Side-chain edits in a nanobody against a Streptococcus suis abortive infection protein

The target is the abortive infection bacteriophage resistance related protein from Streptococcus suis, and the sequence here may be one domain of it.

Target sequence: MAALASIAQTCSDGWFFCLRSVQMSSFSHKSFEEQVALLESRGMLFSGEQDKKKAEQKLSIISYYKLKEFARPFSKIVTVDGVRQINYQNTPFKKITVRYYQDKRLRLHLLDALEDIEVALKPK

Starting nanobody (VHH), numbered sequentially like the target: DVQLVESGGGSVQAGGSLRLSCAASGRTSSIYNIAWFRQAPGKEREFVVAIEWRGGSTSYADSVKGRFTISVDNAKDTVYLQMNSLKPEDTAVYYCAATKDDYYDQDDINYWGLGTQVTVSS

Backbone model:
Amino acid sequence: MAALASIAQTCSDGWFFCLRSVQMSSFSHKSFEEQVALLESRGMLFSGEQDKKKAEQKLSIISYYKLKEFARPFSKIVTVDGVRQINYQNTPFKKITVRYYQDKRLRLHLLDALEDIEVALKPK
Amino acid sequence: DVQLVESGGGSVQAGGSLRLSCAASGRTSSIYNIAWFRQAPGKEREFVVAIEWRGGSTSYADSVKGRFTISVDNAKDTVYLQMNSLKPEDTAVYYCAATKDDYYDQDDINYWGLGTQVTVSS
């Protein structure tokens, strides 16, 4: 009751706009299944439902925004009726994750090498 | 976080004009594009116009070209949509949208406003 009254009080234009804002906020977060569907609709290639389930798991670890960063070199921007849209040009999802993990492994090797150099340089 | 607040909606007769405003607040430096979408009763939300936050480059849907003009005032962090020669078909709720990306398909919009009603009577 107090929370609903507070919401109504801050929404002087009407209850209906407050409900829309709350609904839009709850829709701003996409599930991993929705993220895969979005990627596929934009030209990301998946080999069946098992591949999609694996992709959902990878997105939970990597994040959607980081995945988009690594996918960008394989993408093209297309304009349709004024709307700039991204197209992944039938790039397999696995190709993107392979590049992500190759980059991560390289970073880890560099960190290991720097640590070895640091230890070798320490006074005894 | 970015907050978007629309204003300037209302009722007007066909042939008339309205000016919508979208005031952005919060981490506005993260914005790449501001766009306007609209949704008429019983229809899907559709793209109207977009403008680059810093570069000023614009893109218009074919249905509004020549009638609508978008501009940005970076000093006020506010985007304006001047709507001229309004038609009954322009009747809709108009939503301001912001994205951190250089594309603006509605499914990639990072922030949405609450919307403002525009009604054009014949």
């Amino acid at each position: 009751m107090a929370a609903l009254a507070s919401i109504a009080q801050t929404c002087s234009d009407g209850w209906f706009f407050c409900l829309r804002s709350v609904q839009m906020s709850s829709f701003s977060h996409k599930s991993f299944e929705e993220q895969v569907a979005l990627l596929e609709s934009r030209g990301m290639l998946f080999s069946g439902e098992q591949d999609k389930k694996k992709a959902e798991q990878k997105l939970s670890i990597i994040s959607y925004y980081k995945l988009k960063e690594f996918a960008r070199p394989f993408s093209k921007i297309v304009t349709v009726d004024g709307v700039r849209q991204i197209n992944y040009q039938n790039t397999p999802f696995k190709k993107i994750t392979v590049r992500y993990y190759q980059d991560k492994r390289l970073r880890l090797h560099l960190l290991d090498a720097l640590e070895d150099i640091e230890v070798a340089l320490k006074p005894k | 976080d970015v907050q978007l607040v629309e204003s300037g909606g209302g009722s007007v007769q066909a042939g008339g004009s309205l000016r919508l405003s979208c005031a952005a607040s919060g981490r506005t430096s993260s914005i790449y594009n501001i766009a306007w979408f609209r949704q008429a009763p019983g229809k899907e939300r559709e793209f109207v116009v977009a403008i680059e936050w810093r570069g000023g480059s614009t893109s218009y849907a074919d249905s509004v070209k020549g009638r609508f003009t978008i501009s940005v005032d970076n000093a006020k962090d506010t985007v304006y949509l001047q709507m001229n020669s309004l038609k009954p078909e322009d009747t809709a709720v108009y939503y301001c949208a912001a994205t951190k990306d250089d594309y603006y398909d509605q499914d990639d919009i990072n922030y949405w406003g609450l919307g403002t009603q525009v009604t054009v009577s014949s």

All structures and binding effects described here were inferred by computation, and none was observed in an experiment.

The first variant made the edit D105E in the nanobody's CDR3, and it ranked better than the starting design. D105 had rested against the target's helical residue R42 and formed a salt bridge with it. Glutamate kept that bridge and, as the pose shifted, also met a target strand, lying against Q85 and hydrogen bonding to the backbone of I86. The extra methylene probably let one side chain span helix and strand. This variant became the incumbent, carrying E105 forward.

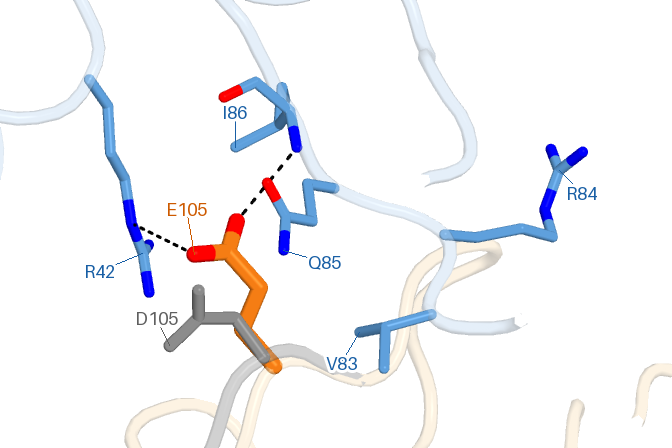
D105E with target residues R42 and V83 to I86, showing the old side chain in gray, the new one in orange and the target's residues in blue. Only one of the repeated predictions is pictured each time, with dashes for its possible hydrogen bonds; the description keeps to bonds found in a majority of the models.

Next door in CDR3, Y104A ranked far worse than the incumbent. The tyrosine had covered the target's V83 and R84 and hydrogen bonded to the backbone of G82, while its own backbone paired with that of R84. With alanine, no reliable complex was predicted. Alanine can make the same backbone bond in principle, so the ring may have been needed to bury the strand's surface and steady that pairing.

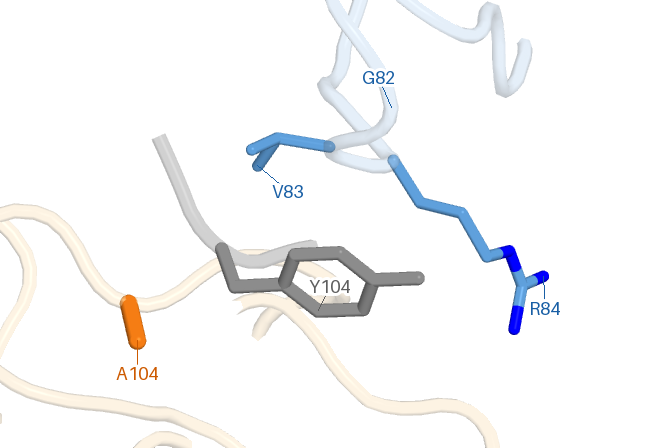
Y104A beside the target's G82, V83 and R84.

The CDR3 edit D101G underperformed in silico by a wide margin. D101 had formed a salt bridge with the target's helical K68, and without it the nanobody's placement became uncertain. Glycine both removes the charge and makes a loop more flexible, and either effect could have contributed.

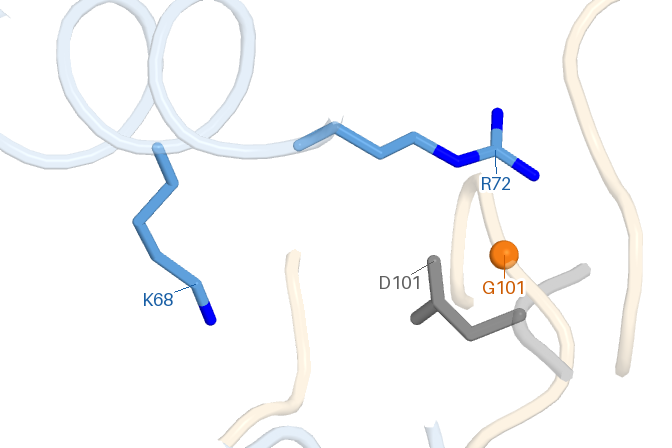
D101G with target residues K68 and R72.

Predicted affinity was also much lower with D108G, farther along CDR3. That aspartate had bridged to both R42 and K68 of the target, and the glycine variant had no dependable binding geometry. A carboxylate shared between neighbouring positive groups plausibly anchored the loop, though added flexibility was again a possible factor.

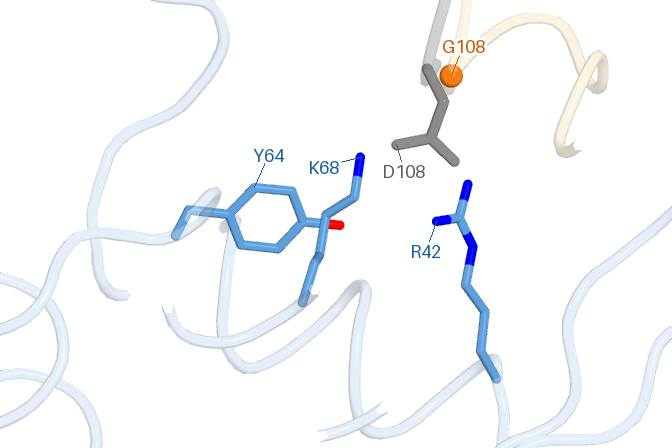
D108G laid onto the earlier design's pose, with the target's R42, Y64 and K68.

Y103F, which removed just a hydroxyl from CDR3, ranked far worse. Y103 had nestled against the target's I77, R84, Q85 and I86 and hydrogen bonded to K68. Phenylalanine offers the same ring, yet the prediction could not settle on a complex. This suggested that the polar tip mattered beside the target's charged residues, although one lost hydrogen bond is a thin explanation for so large a drop.

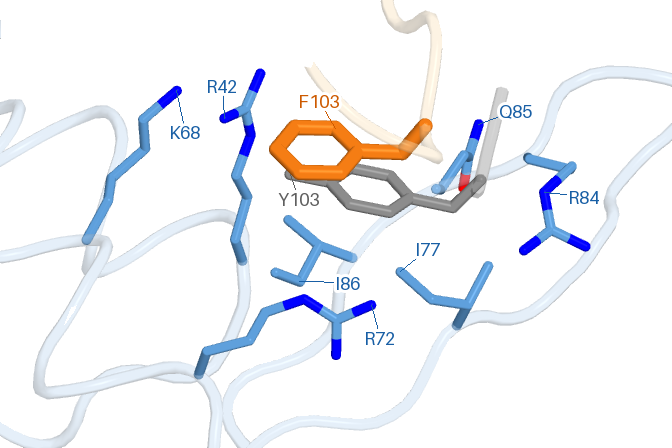
Y103F among target residues K68, I77, R84, Q85 and I86.

Back at nanobody position 105, E105M ranked about level with the incumbent. Methionine gave up the salt bridge to the target's R42 and the hydrogen bond to the I86 backbone, and instead lay along R42, Q85 and I86. Elsewhere, S59 in CDR2 lost its packing against the target's G82. Nonpolar contact apparently made up for the polar bonds, implying that this position did not require a negative charge. With nothing gained, E105 stayed.

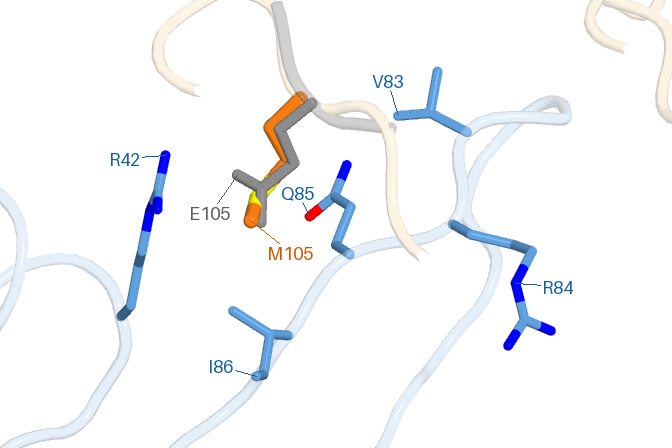
E105M next to the target's R42 and V83 to I86.

With E105Y, predicted affinity was much higher than the incumbent's. Tyrosine also gave up the salt bridge, but it contacted the target's R42, Q85 and I86 as methionine had, while hydrogen bonding to the I86 backbone as glutamate had. A broad ring suits the flat guanidinium and aliphatic stem of an arginine, and combining that surface with a hydrogen bond likely explained much of the gain.

The pose shifted too. The nanobody's framework residue D62 gained hydrogen bonds to the backbones of the target's D81 and G82, and its D108 settled against the target's Y64, while its F47 and S59 lost their contacts with G82. Some of the benefit may have come from this reseating. The Y105 variant became the incumbent.

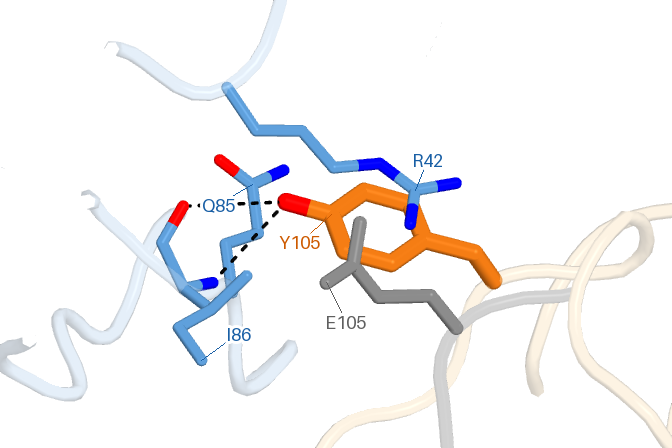
E105Y with target residues R42, Q85 and I86, the old binder laid onto the new pose.

N110D, toward the end of CDR3, ranked far worse than this new incumbent. N110 had only grazed the target's S25 and Y65, yet swapping its amide for a carboxylate left no credible modelled complex. Such faint contacts do not explain the result. The asparagine may have helped shape the loop itself.

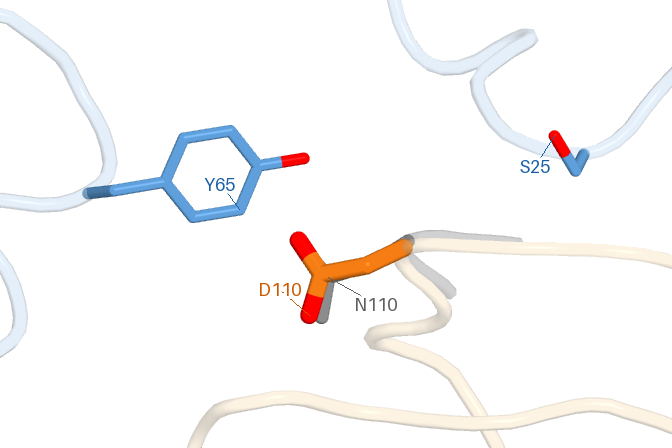
N110D laid onto the earlier design's pose, near the target's S25 and Y65.

The variant with Y105I underperformed heavily in silico. Isoleucine still touched the target's R42 but lost Q85 and I86, including the backbone hydrogen bond. In the shifted pose, the nanobody's D102 gained contact with the target's I77, while its D62 lost the bond to G82. Hydrophobicity alone was evidently insufficient, and a short side chain branched near the backbone seemed unable to reach the strand as glutamate, methionine and tyrosine had.

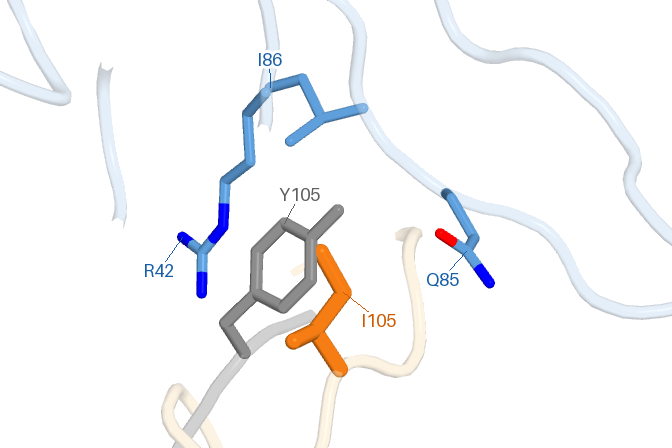
Y105I with the target's R42, Q85 and I86.

Predicted affinity fell sharply with Y103D. In the incumbent, Y103 still sat against the target's I77, R84, Q85 and I86, though it no longer hydrogen bonded to K68, so that particular bond was probably not the whole story behind Y103F. The aspartate variant could not be placed with any certainty. Despite the positive charges nearby, a small acid was presumably a poor substitute for a ring covering partly nonpolar surface.

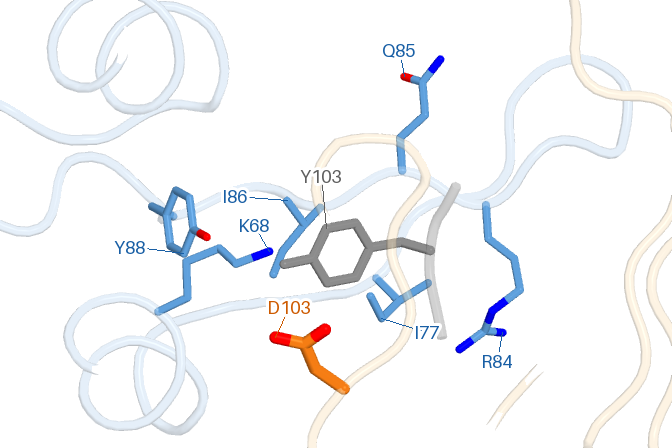
D in place of Y103 (Y103D), laid onto the earlier design's pose, with target residues K68, I77, R84, Q85, I86 and Y88.

D102L, also in CDR3, ranked far worse. D102 had formed salt bridges with the target's helical R72 and strand residue R84, plus a hydrogen bond to R84 involving the backbone. With leucine, no trustworthy arrangement emerged. Leucine is branched at the same carbon as aspartate but is uncharged, so leaving those arginines without their partner was the likely cost.

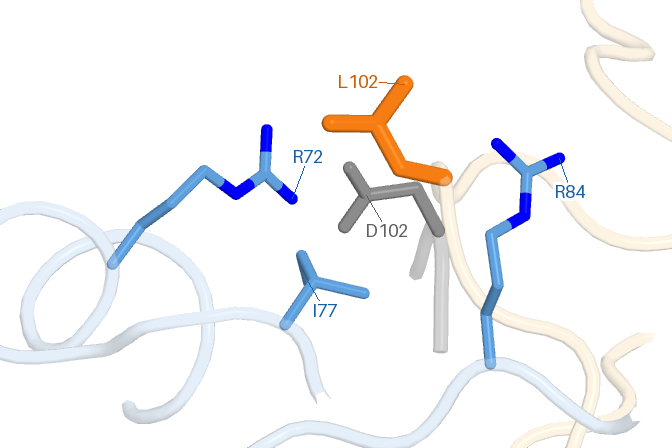
D102L beside the target's R72, I77 and R84.

Valine at the same position, D102V, likewise gave a much lower predicted affinity. It too removed the carboxylate that linked the target's R72 and R84, and the binding mode was again unresolved. Similar results from a larger and a smaller hydrophobic residue pointed to charge more than size.

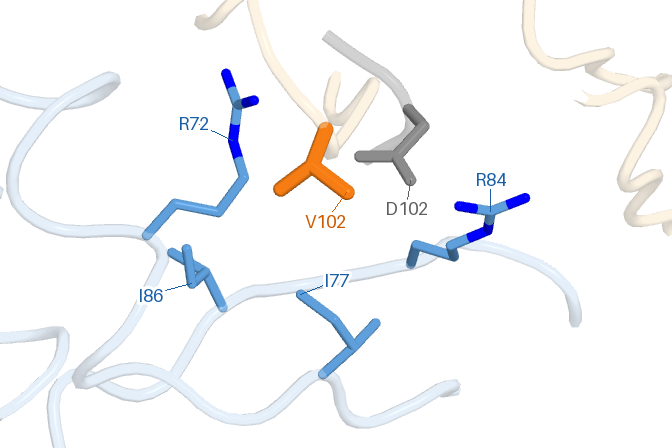
D102V with target residues R72, I77, R84 and I86.

The CDR3 edit D107H ranked worse than the incumbent. D107 had lain against the target's K30, in a loop, and L38, in a helix, and formed a salt bridge with K30. The pose shifted, and histidine lost those contacts and only brushed the target's Y65. A mostly neutral imidazole cannot replace an acid opposite lysine. The milder penalty suggested that this site was useful but less critical than the other aspartates tested by removing their charge at 101, 102 and 108.

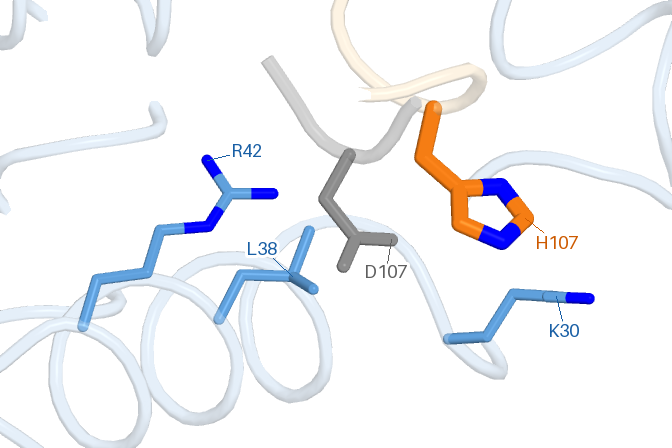
D107H near the target's K30, L38 and R42.

Y103W underperformed the incumbent in silico, and by a lot. Tryptophan offered more aromatic surface for the target's I77, R84, Q85 and I86, but no convincing complex resulted. Its larger ring system may not have fitted. Taken with phenylalanine and aspartate, this suggested a site sensitive to both tyrosine's shape and its polar end.

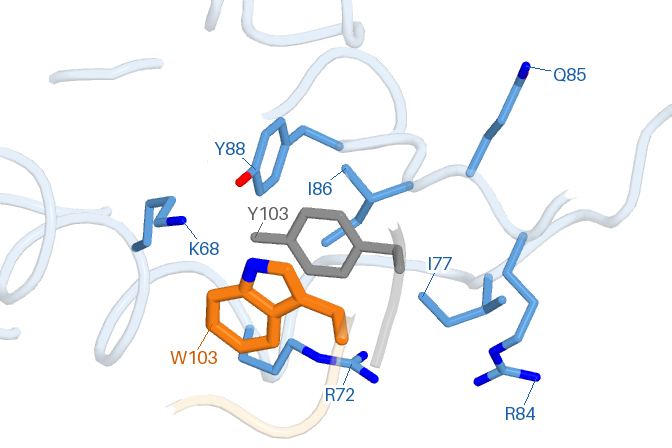
Y103W laid onto the earlier design's pose, among target residues K68, I77, R84, Q85 and I86.

For N110W, predicted affinity was far lower. A large ring might have turned asparagine's slight contact with the target's S25 and Y65 into real packing, but the docking became unreliable instead. Since a similarly sized acid and a bulky aromatic both fared badly, a structural role for N110 was plausible, although its target contacts could not establish one.

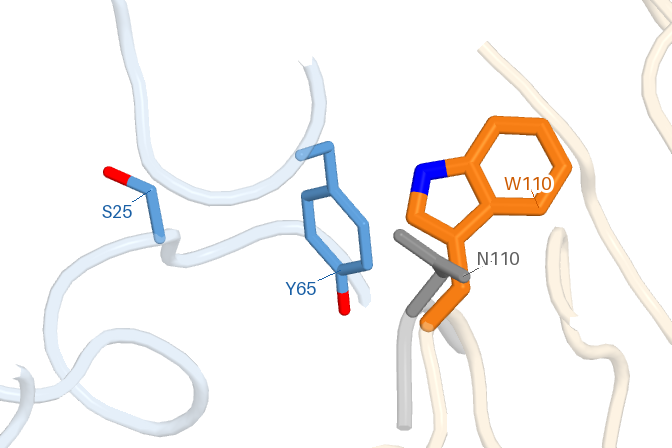
N110W beside the target's S25 and Y65.

Y105V ranked far worse as well. It removed the ring that contacted the target's R42, Q85 and I86 and the hydrogen bond to the I86 backbone, and the model found no well-defined complex. Valine is branched like isoleucine and shorter still, consistent with a need for reach. The starting aspartate was short too, but could at least form a salt bridge with R42.

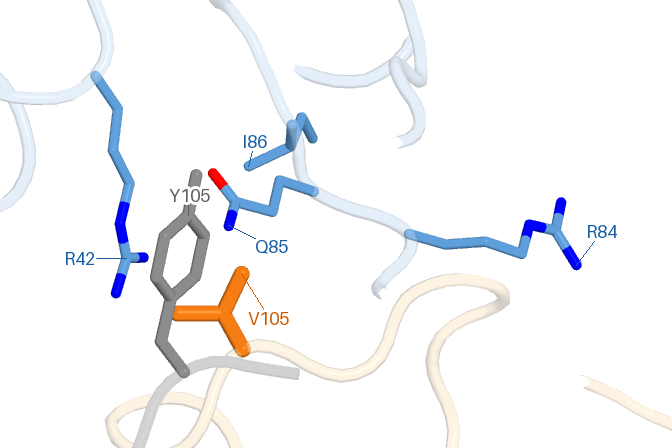
Y105V with target residues R42, R84, Q85 and I86.

The best design overall was the one made by E105Y. It differed from the start only by D105Y, reached by way of glutamate, ranked far better than the start, and had a confidently predicted interface.

Final sequence: DVQLVESGGGSVQAGGSLRLSCAASGRTSSIYNIAWFRQAPGKEREFVVAIEWRGGSTSYADSVKGRFTISVDNAKDTVYLQMNSLKPEDTAVYYCAATKDDYYYQDDINYWGLGTQVTVSS

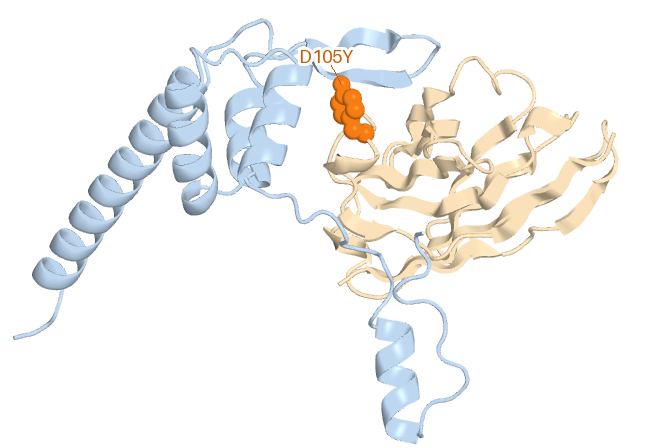
The whole final complex, with the target in pale blue, the nanobody in pale orange and the side chain that differs from the start as orange spheres.

Against this target, the predictions favored a CDR3 that set acids against the basic residues and tyrosines along the strand from V83 to I86. On the nanobody, that meant D101 for the target's K68, D102 for R72 and R84, D108 for R42 and K68, and, less critically, D107 for K30. They favored tyrosine specifically at 103, and tyrosine over alanine at 104, where the backbone paired with the target's R84. At 105 they preferred a side chain long enough to span the target's R42, Q85 and I86, with tyrosine's ring and hydrogen bond worth more than a salt bridge. Framework residues F47 and D62 added contacts around the target's D81 to V83, but were not tested. The changes to avoid, by these predictions, were replacing the anchoring aspartates with uncharged residues, removing or altering the rings at 103 and 104, putting short beta-branched residues at 105, and treating N110 as free to change because it made so little contact.